# What does a mycobacterial thioesterase ask of a minibinder?

A methionine lies on one of the strands of this binding site, offering a flexible, sulfur-containing side chain for a partner to lean against. It belongs to the target, a thioesterase from Mycobacteriales.

Target sequence: MAGLANDGYAFTATVPVRWSDMDAFGHVNHARMVTLMEEARIEWLLSAGEEYQPLIKSAMIVHVDIRYQAQLRHDDSPLRIGMWIKGFRSVDFTIGYEIRAAGPAAQQTKPACVASTQMAVVDIEAHSLRRLTPTEKNYLRQWSRDAAPRSEGS

Starting minibinder, 71 residues: NAYELVNGKGGPFLRLEPTGPQDFSRWAHWFIREGGLTPEEYWEFYNRIVAEVRAKNGEPDPDAPDYEDDQ

Every structure here is computed, and every verdict on binding is a prediction from the modelled interface rather than a measurement. Substitutions are always in the binder, and each design is made from and compared with the best design so far.

## Design 1: N57Y

Binder Asn57, in the second helix, hydrogen-bonds to target Arg89. Is the binder improved by N57Y?

Result: It appears so, by a large predicted margin, and N57Y is carried forward. The tyrosine lies against target Arg89, Val91 and Asp92 and hydrogen-bonds to Ser90 and the backbone of Ser90 and Val91. The binder also shifts, bringing its Trp27 against target Ile61 and Val64. A broad ring probably covers the target's Arg89 loop better than a small amide does.

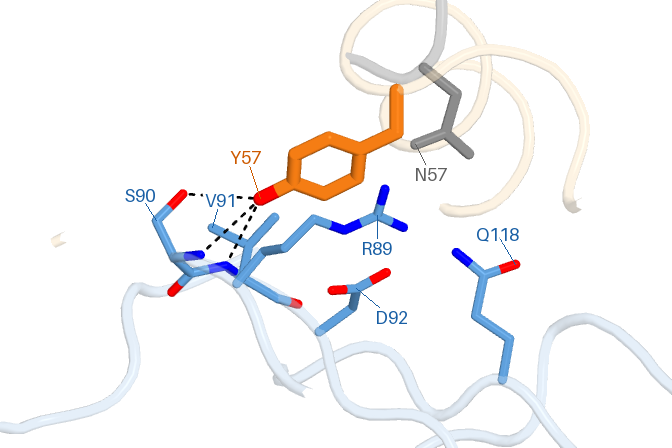
N57Y, with the old side chain gray, the new one orange, and target Arg89, Ser90, Val91 and Asp92 blue. Dashes in these pictures mark polar contacts in a single prediction; the discussion ignores those that don't recur across predictions.

## Design 2: Y46M

Binder Tyr46, in the second helix, grazes target Met60, Ile61 and Val62. Does the Y46M variant show enhanced affinity over the best design so far?

Result: No, predicted affinity is diminished. The methionine rests on target Met60, but binder Trp27 moves from target Ile61 and Val64 toward Glu38. Tyrosine may help seat the binder despite its light contact.

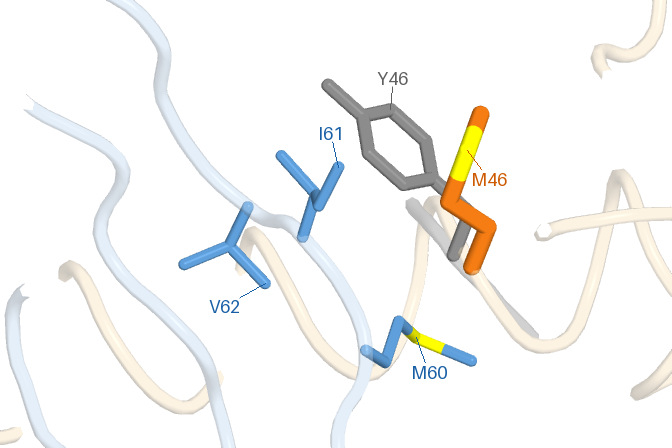
Y46M beside target Met60, Ile61 and Val62.

## Design 3: L14N

Binder Leu14, in the second strand, touches target His30 and Tyr68 and pairs its backbone with Ile66. Is L14N an upgrade?

Result: No, the prediction is more of a sidegrade. The pose shifts, leaving the asparagine only brushing target Ala31, Arg32 and Thr35. Binder Tyr3 gains backbone pairing with target Tyr68, which may offset the loss.

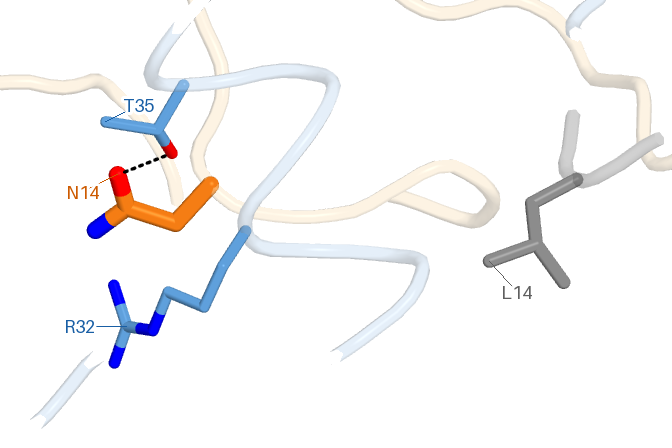
L14N near target Arg32 and Thr35, with the old binder overlaid on the new pose.

## Design 4: F31S and R48P

Binder Phe31, in the first helix, lightly contacts target Lys57, Ala59 and Ile124. Binder Arg48, in the second, hydrogen-bonds to the backbone of target His127. Is the binder improved by F31S with R48P?

Result: It appears not; predicted binding worsens sharply. Neither new residue keeps a steady hold on the target. Serine removes hydrophobic bulk and proline can disrupt a helix, so either could be responsible.

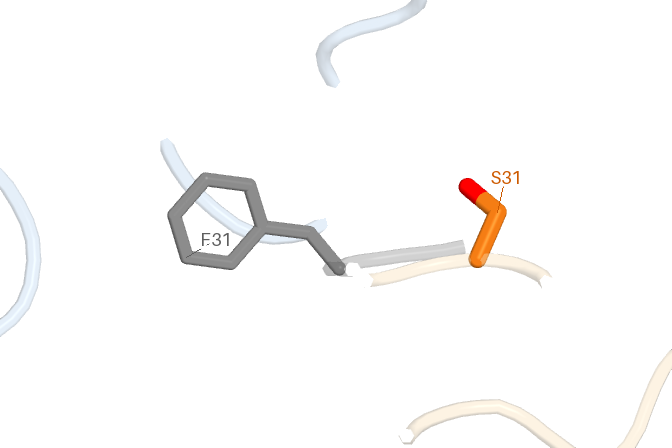
F31S, with the old binder overlaid on the new pose.

## Design 5: P60N

Binder Pro60, in the loop after the second helix, rests against target His63. Does P60N enhance affinity?

Result: No, computed affinity is greatly diminished. The asparagine meets target Gln118 instead, and binder Phe13 and Trp27 lose contacts along the target strand. Proline's rigidity may help keep this loop in position.

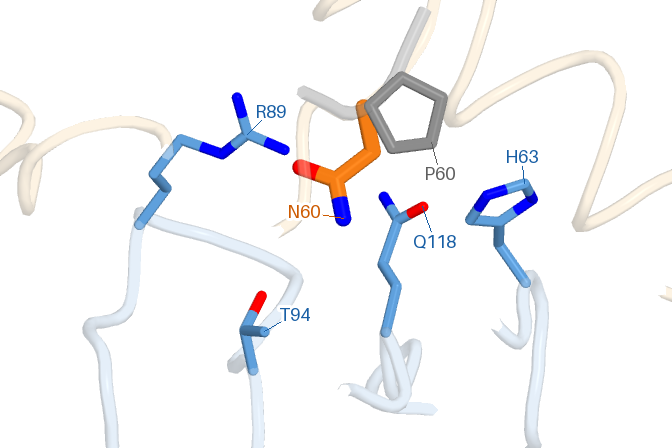
P60N with target His63, Arg89, Thr94 and Gln118.

## Design 6: F45P and D66L

Binder Phe45, in the second helix, sits against target Met60, Val122 and His127. Binder Asp66, in the tail, hydrogen-bonds to target Trp84 and forms a salt bridge with Lys86. Is F45P with D66L an upgrade?

Result: No, a large predicted downgrade. The pose shifts and the proline only skims target His127. The leucine touches target Lys86, Gly87 and Thr94 but cannot replace the polar bonds. Helix distortion and lost charge pairing may both contribute.

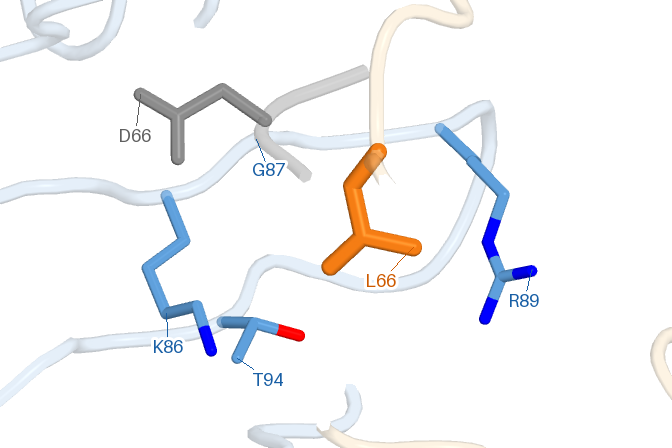
D66L near target Lys86, Gly87 and Thr94, with the old binder overlaid on the new pose.

## Design 7: F45N

Binder Phe45, which contacts target Met60, Val122 and His127, now changes alone. Does the F45N variant show enhanced affinity?

Result: No, modelled affinity is diminished. Of those partners, asparagine keeps only His127. It is probably too short to reach the hydrophobic patch at target Met60.

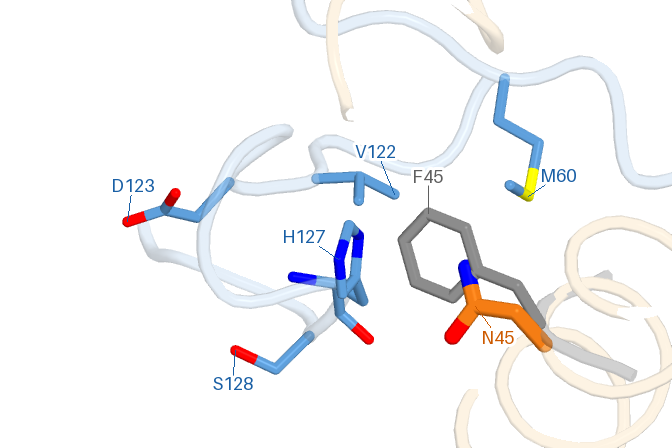
F45N with target Met60, Val122 and His127.

## Design 8: G11S

Binder Gly11, in the loop before the second strand, makes glancing contact with target Arg67. Is the binder improved by G11S?

Result: It appears not; predicted binding worsens. Serine finds no stable partner, and binder Trp27 slips off target Ile61 and Val64. The local contacts explain little, though the loop may need a backbone shape that glycine adopts more easily.

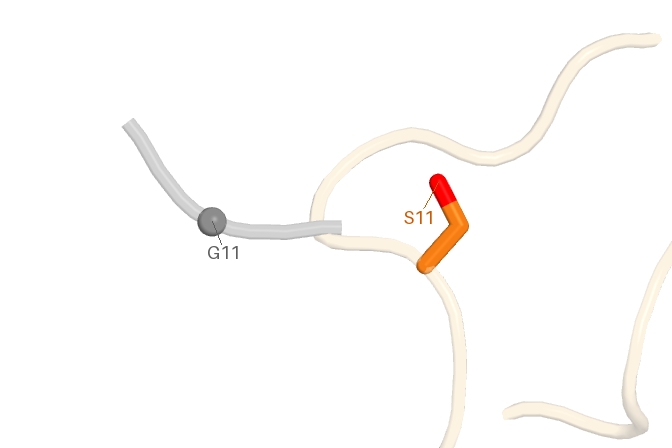
G11S, with the old binder overlaid on the new pose.

## Design 9: G35H

Binder Gly35, in the first helix, scarcely reaches target Ile124. Is G35H an upgrade?

Result: Yes, a predicted upgrade, and G35H joins N57Y in the best design so far. The histidine lies against target Lys57 and Ile124 and hydrogen-bonds to the Lys57 backbone. Its polar ring seems to fill space that glycine leaves empty.

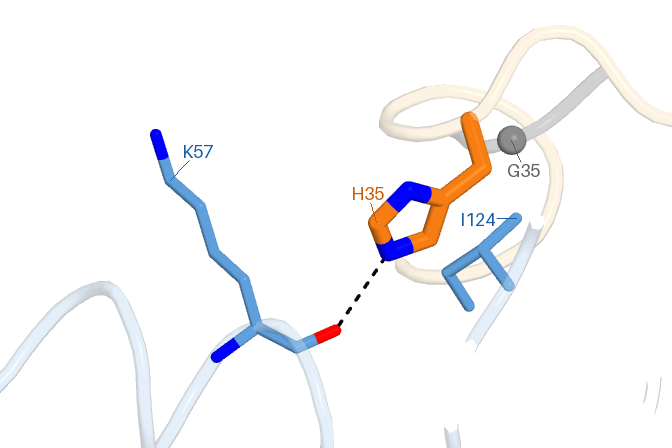
G35H beside target Lys57 and Ile124.

## Design 10: L14Y and L16Y

Binder Leu14 and Leu16 pair their backbones with target Ile66 and Val64, respectively. The former also touches target Tyr68, and the latter Val34, Val64 and Ile66. Is the binder improved by L14Y with L16Y?

Result: It appears so; predicted binding strengthens, and both are carried forward. The backbone pairing survives, binder Tyr14 adds target His30, and binder Tyr16 stays on target Val64. Binder Tyr3 also settles onto target His30, Val34 and Val64. Aromatic rings may cover this surface more fully, although neither substitution can be credited alone.

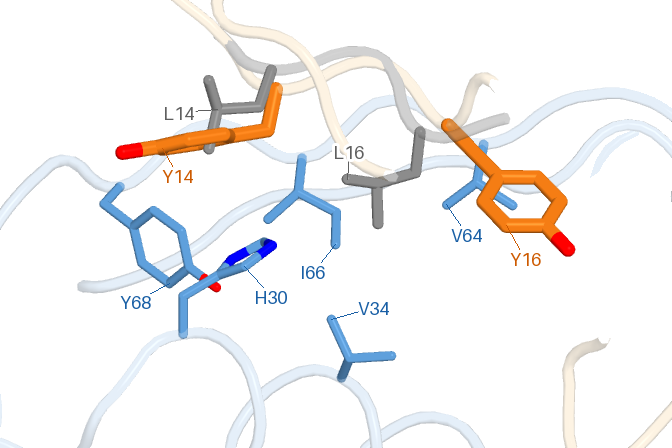
L14Y and L16Y with target His30, Val34, Val64, Ile66 and Tyr68.

## Design 11: Y57W

Binder Tyr57 lies against target Arg89, Val91 and Asp92, with hydrogen bonds to Ser90 and Val91. Does Y57W enhance affinity over the best design so far?

Result: No, predicted affinity is comparable, so tyrosine stays. Tryptophan covers the same residues without the hydrogen bonds, suggesting that a large aromatic surface is the main need here.

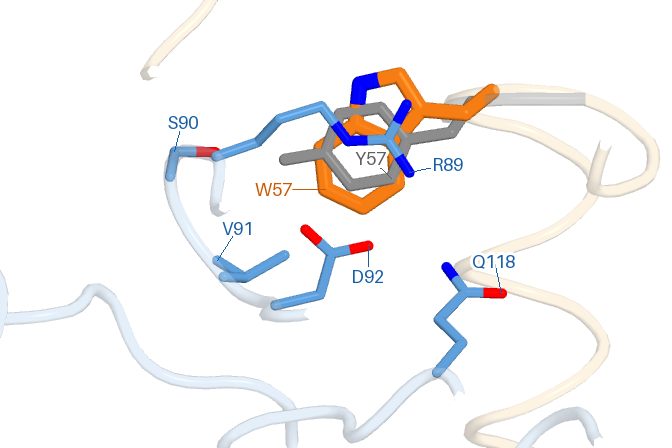
Y57W with target Arg89, Ser90, Val91 and Asp92.

## Design 12: F45Q

Binder Phe45 still meets target Met60, Val122 and His127. Is F45Q an upgrade?

Result: No, more of a sidegrade in the model. Glutamine keeps target Met60 and His127. It is one carbon longer than asparagine, and that reach may explain why it is better tolerated, though the binder has also changed since Design 7.

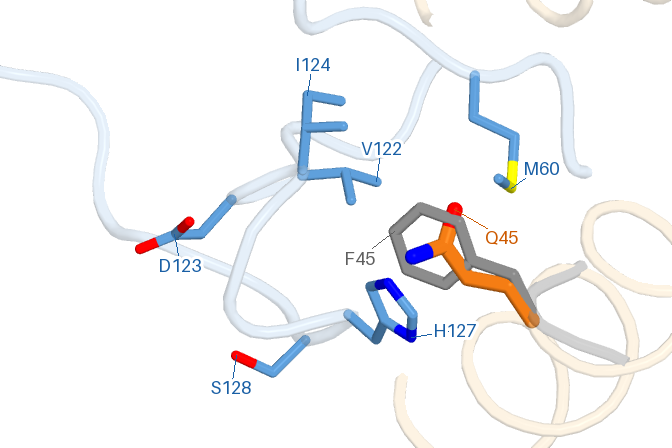
F45Q with target Met60, Val122 and His127.

## Design 13: D70T

Near the tail's end, binder Asp70 pairs its backbone with target Phe88 and forms a salt bridge with Lys137. Is the binder improved by D70T?

Result: It appears not; predicted binding hardly changes. Threonine loses both bonds and only grazes target Phe88 and Arg89. Bonds so close to a chain end may be too loosely held to add much.

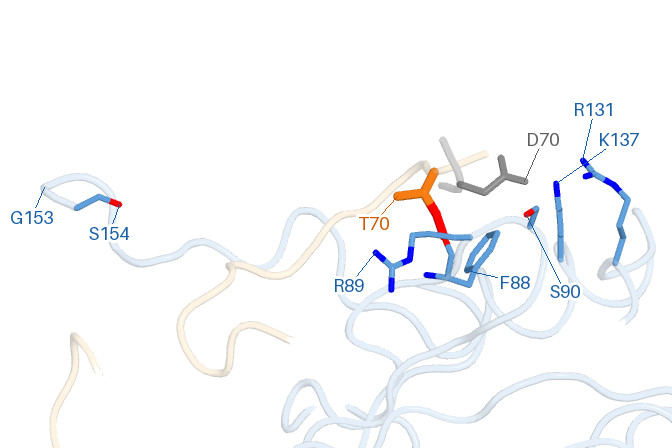
D70T with target Phe88, Arg89 and Lys137.

## Design 14: I49V

Binder Ile49, in the second helix, nestles among target Met60, Val122, Ser128 and Leu129. Does the I49V variant show enhanced affinity?

Result: No, computed affinity is comparable. The smaller valine gives up target Ser128 and Leu129 but retains Met60 and Val122, which seems to be enough.

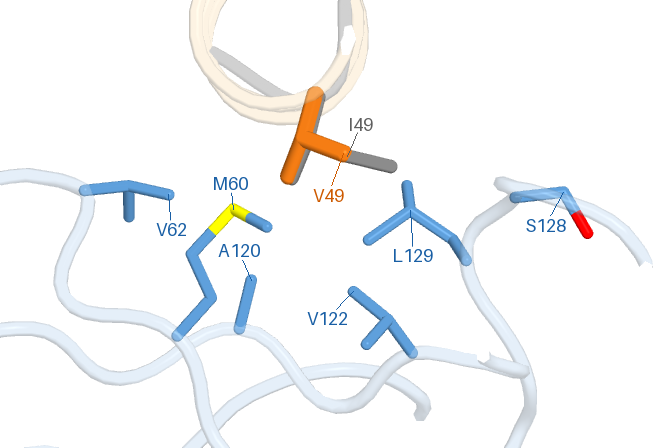
I49V with target Met60, Val122, Ser128 and Leu129.

## Design 15: R15G and D70S

Binder Arg15, in the second strand, hydrogen-bonds to target His63 and forms a salt bridge with Asp65. Binder Asp70 engages target Phe88 and Lys137. Is R15G with D70S an upgrade?

Result: No, a steep predicted downgrade. Neither replacement holds a lasting contact, and binder Tyr3 leaves target His30, Val34 and Val64. The tolerance of D70T casts suspicion on R15G, which removes a charge pair and may loosen the strand, but neither substitution is tested alone.

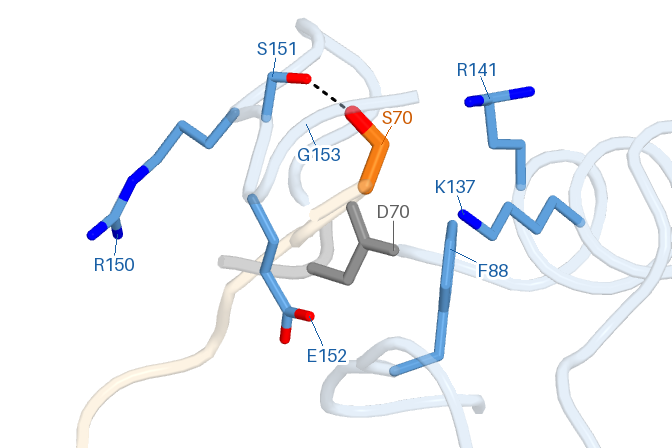
D70S with target Phe88, Lys137 and Arg141.

## Design 16: Y46K and D69V

Binder Tyr46 now rests on target Met60, while binder Asp69, in the tail, forms a salt bridge with target Arg141. Is the binder improved by Y46K with D69V?

Result: It appears not; predicted binding worsens greatly. Lysine keeps target Met60 and hydrogen-bonds to the Ile61 backbone, while valine merely brushes target Phe88. The cost could come from placing a charge beside a hydrophobic patch, losing the salt bridge, or both.

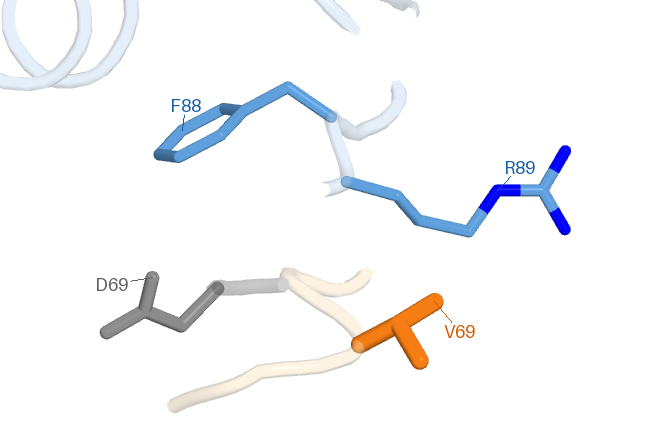
D69V near target Phe88 and Arg89, with the old binder overlaid on the new pose.

## Design 17: R26P and F31W

In the first helix, binder Arg26 contacts target Glu38 and forms a salt bridge with Glu39. Binder Phe31 now covers target Ala59, Met60, Val122 and Ile124. Does R26P with F31W enhance affinity?

Result: No, expected affinity is diminished. Tryptophan keeps those contacts and adds hydrogen bonds to the backbone of target Lys57 and Ala59. Proline still touches target Glu38 but loses the salt bridge, and binder His35 no longer leans on target Lys57. Lost charge pairing or crowding by the larger ring may outweigh the gains.

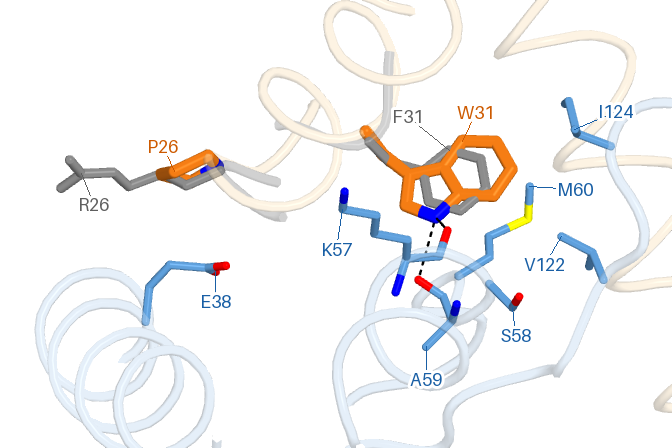
R26P and F31W with target Glu38, Lys57, Ala59, Met60, Val122 and Ile124.

## Design 18: R15M and W27G

Binder Arg15 engages target His63 and Asp65. Binder Trp27, in the first helix, sits among target Arg41, Ile42, Leu45, Leu46, Ile56, Ile61 and Met119 and hydrogen-bonds to the Ala59 backbone. Is R15M with W27G an upgrade?

Result: No, a large downgrade is predicted. Methionine touches target His63 without the polar bonds, and glycine offers only a backbone hydrogen bond to target Glu38. Emptying a mostly hydrophobic pocket is probably costly, but its share cannot be separated from that of the lost arginine.

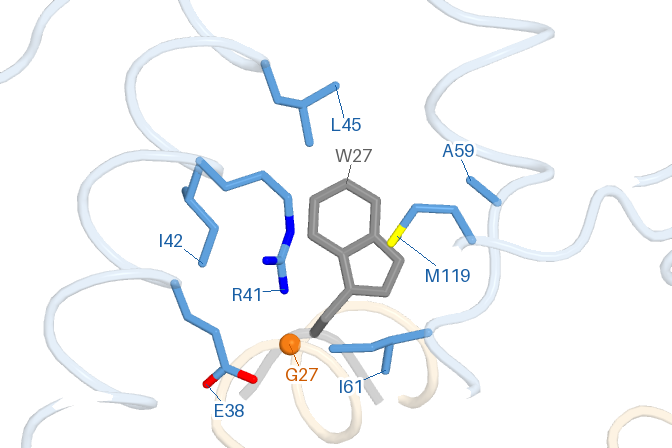
W27G with target Glu38, Arg41, Ile42, Leu45, Ile61 and Met119.

## Design 19: D70W

Binder Asp70 bonds to the backbone of target Phe88 and pairs its charge with Lys137. Is the binder improved by D70W?

Result: It appears not; predicted binding stays about the same. Tryptophan finds no settled place on the target. As with threonine, the aspartate's bonds seem dispensable.

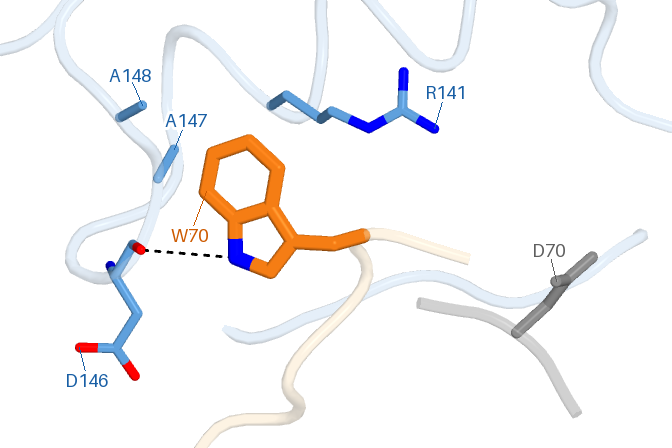
D70W near target Arg141, Asp146 and Ala147, with the old binder overlaid on the new pose.

## Which design ranks highest?

Design 10, carrying L14Y, L16Y, G35H and N57Y, is the best overall. It is predicted to bind far better than the start, and its interface is modelled with confidence.

Final sequence: NAYELVNGKGGPFYRYEPTGPQDFSRWAHWFIREHGLTPEEYWEFYNRIVAEVRAKYGEPDPDAPDYEDDQ

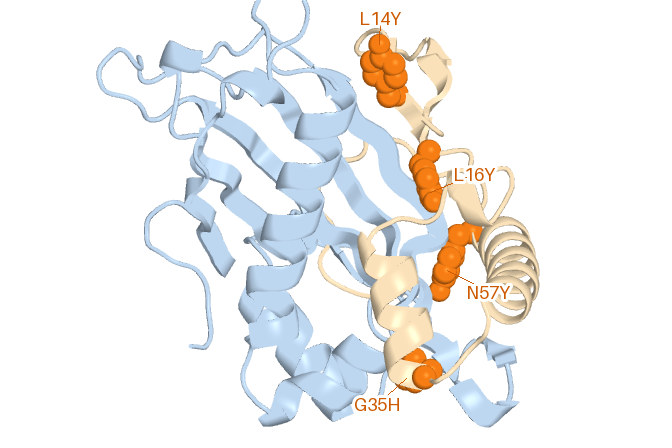
The final complex, with the target pale blue, the binder pale orange, and side chains that differ from the start as orange spheres.

## What does this target want from a binder?

The predictions favor a large aromatic residue at binder position 57, where tyrosine or tryptophan covers the target's Arg89 loop, and histidine over glycine at position 35, against target Lys57 and Ile124. They also favor a binder strand paired with target Val64 and Ile66, carrying tyrosines at 14 and 16 together.

In the best model, binder Trp27 fills a hydrophobic pocket and binder Phe31 covers the patch around target Met60. Binder Arg15, Arg26, Asp66 and Asp69 meet opposite charges on target Asp65, Glu39, Lys86 and Arg141, respectively. The predictions favor keeping all of these, though the evidence comes only from paired substitutions.

Near target Met60, reach seems to matter: binder position 45 accepts phenylalanine or glutamine but fares worse with asparagine. Binder position 49 accepts isoleucine or valine, 46 prefers tyrosine to methionine, and 70, out in the tail, tolerates very different side chains. The predictions argue against serine for binder Gly11 and asparagine for binder Pro60. Less directly, they also discourage putting proline into the helices or trimming large interface side chains to glycine or serine.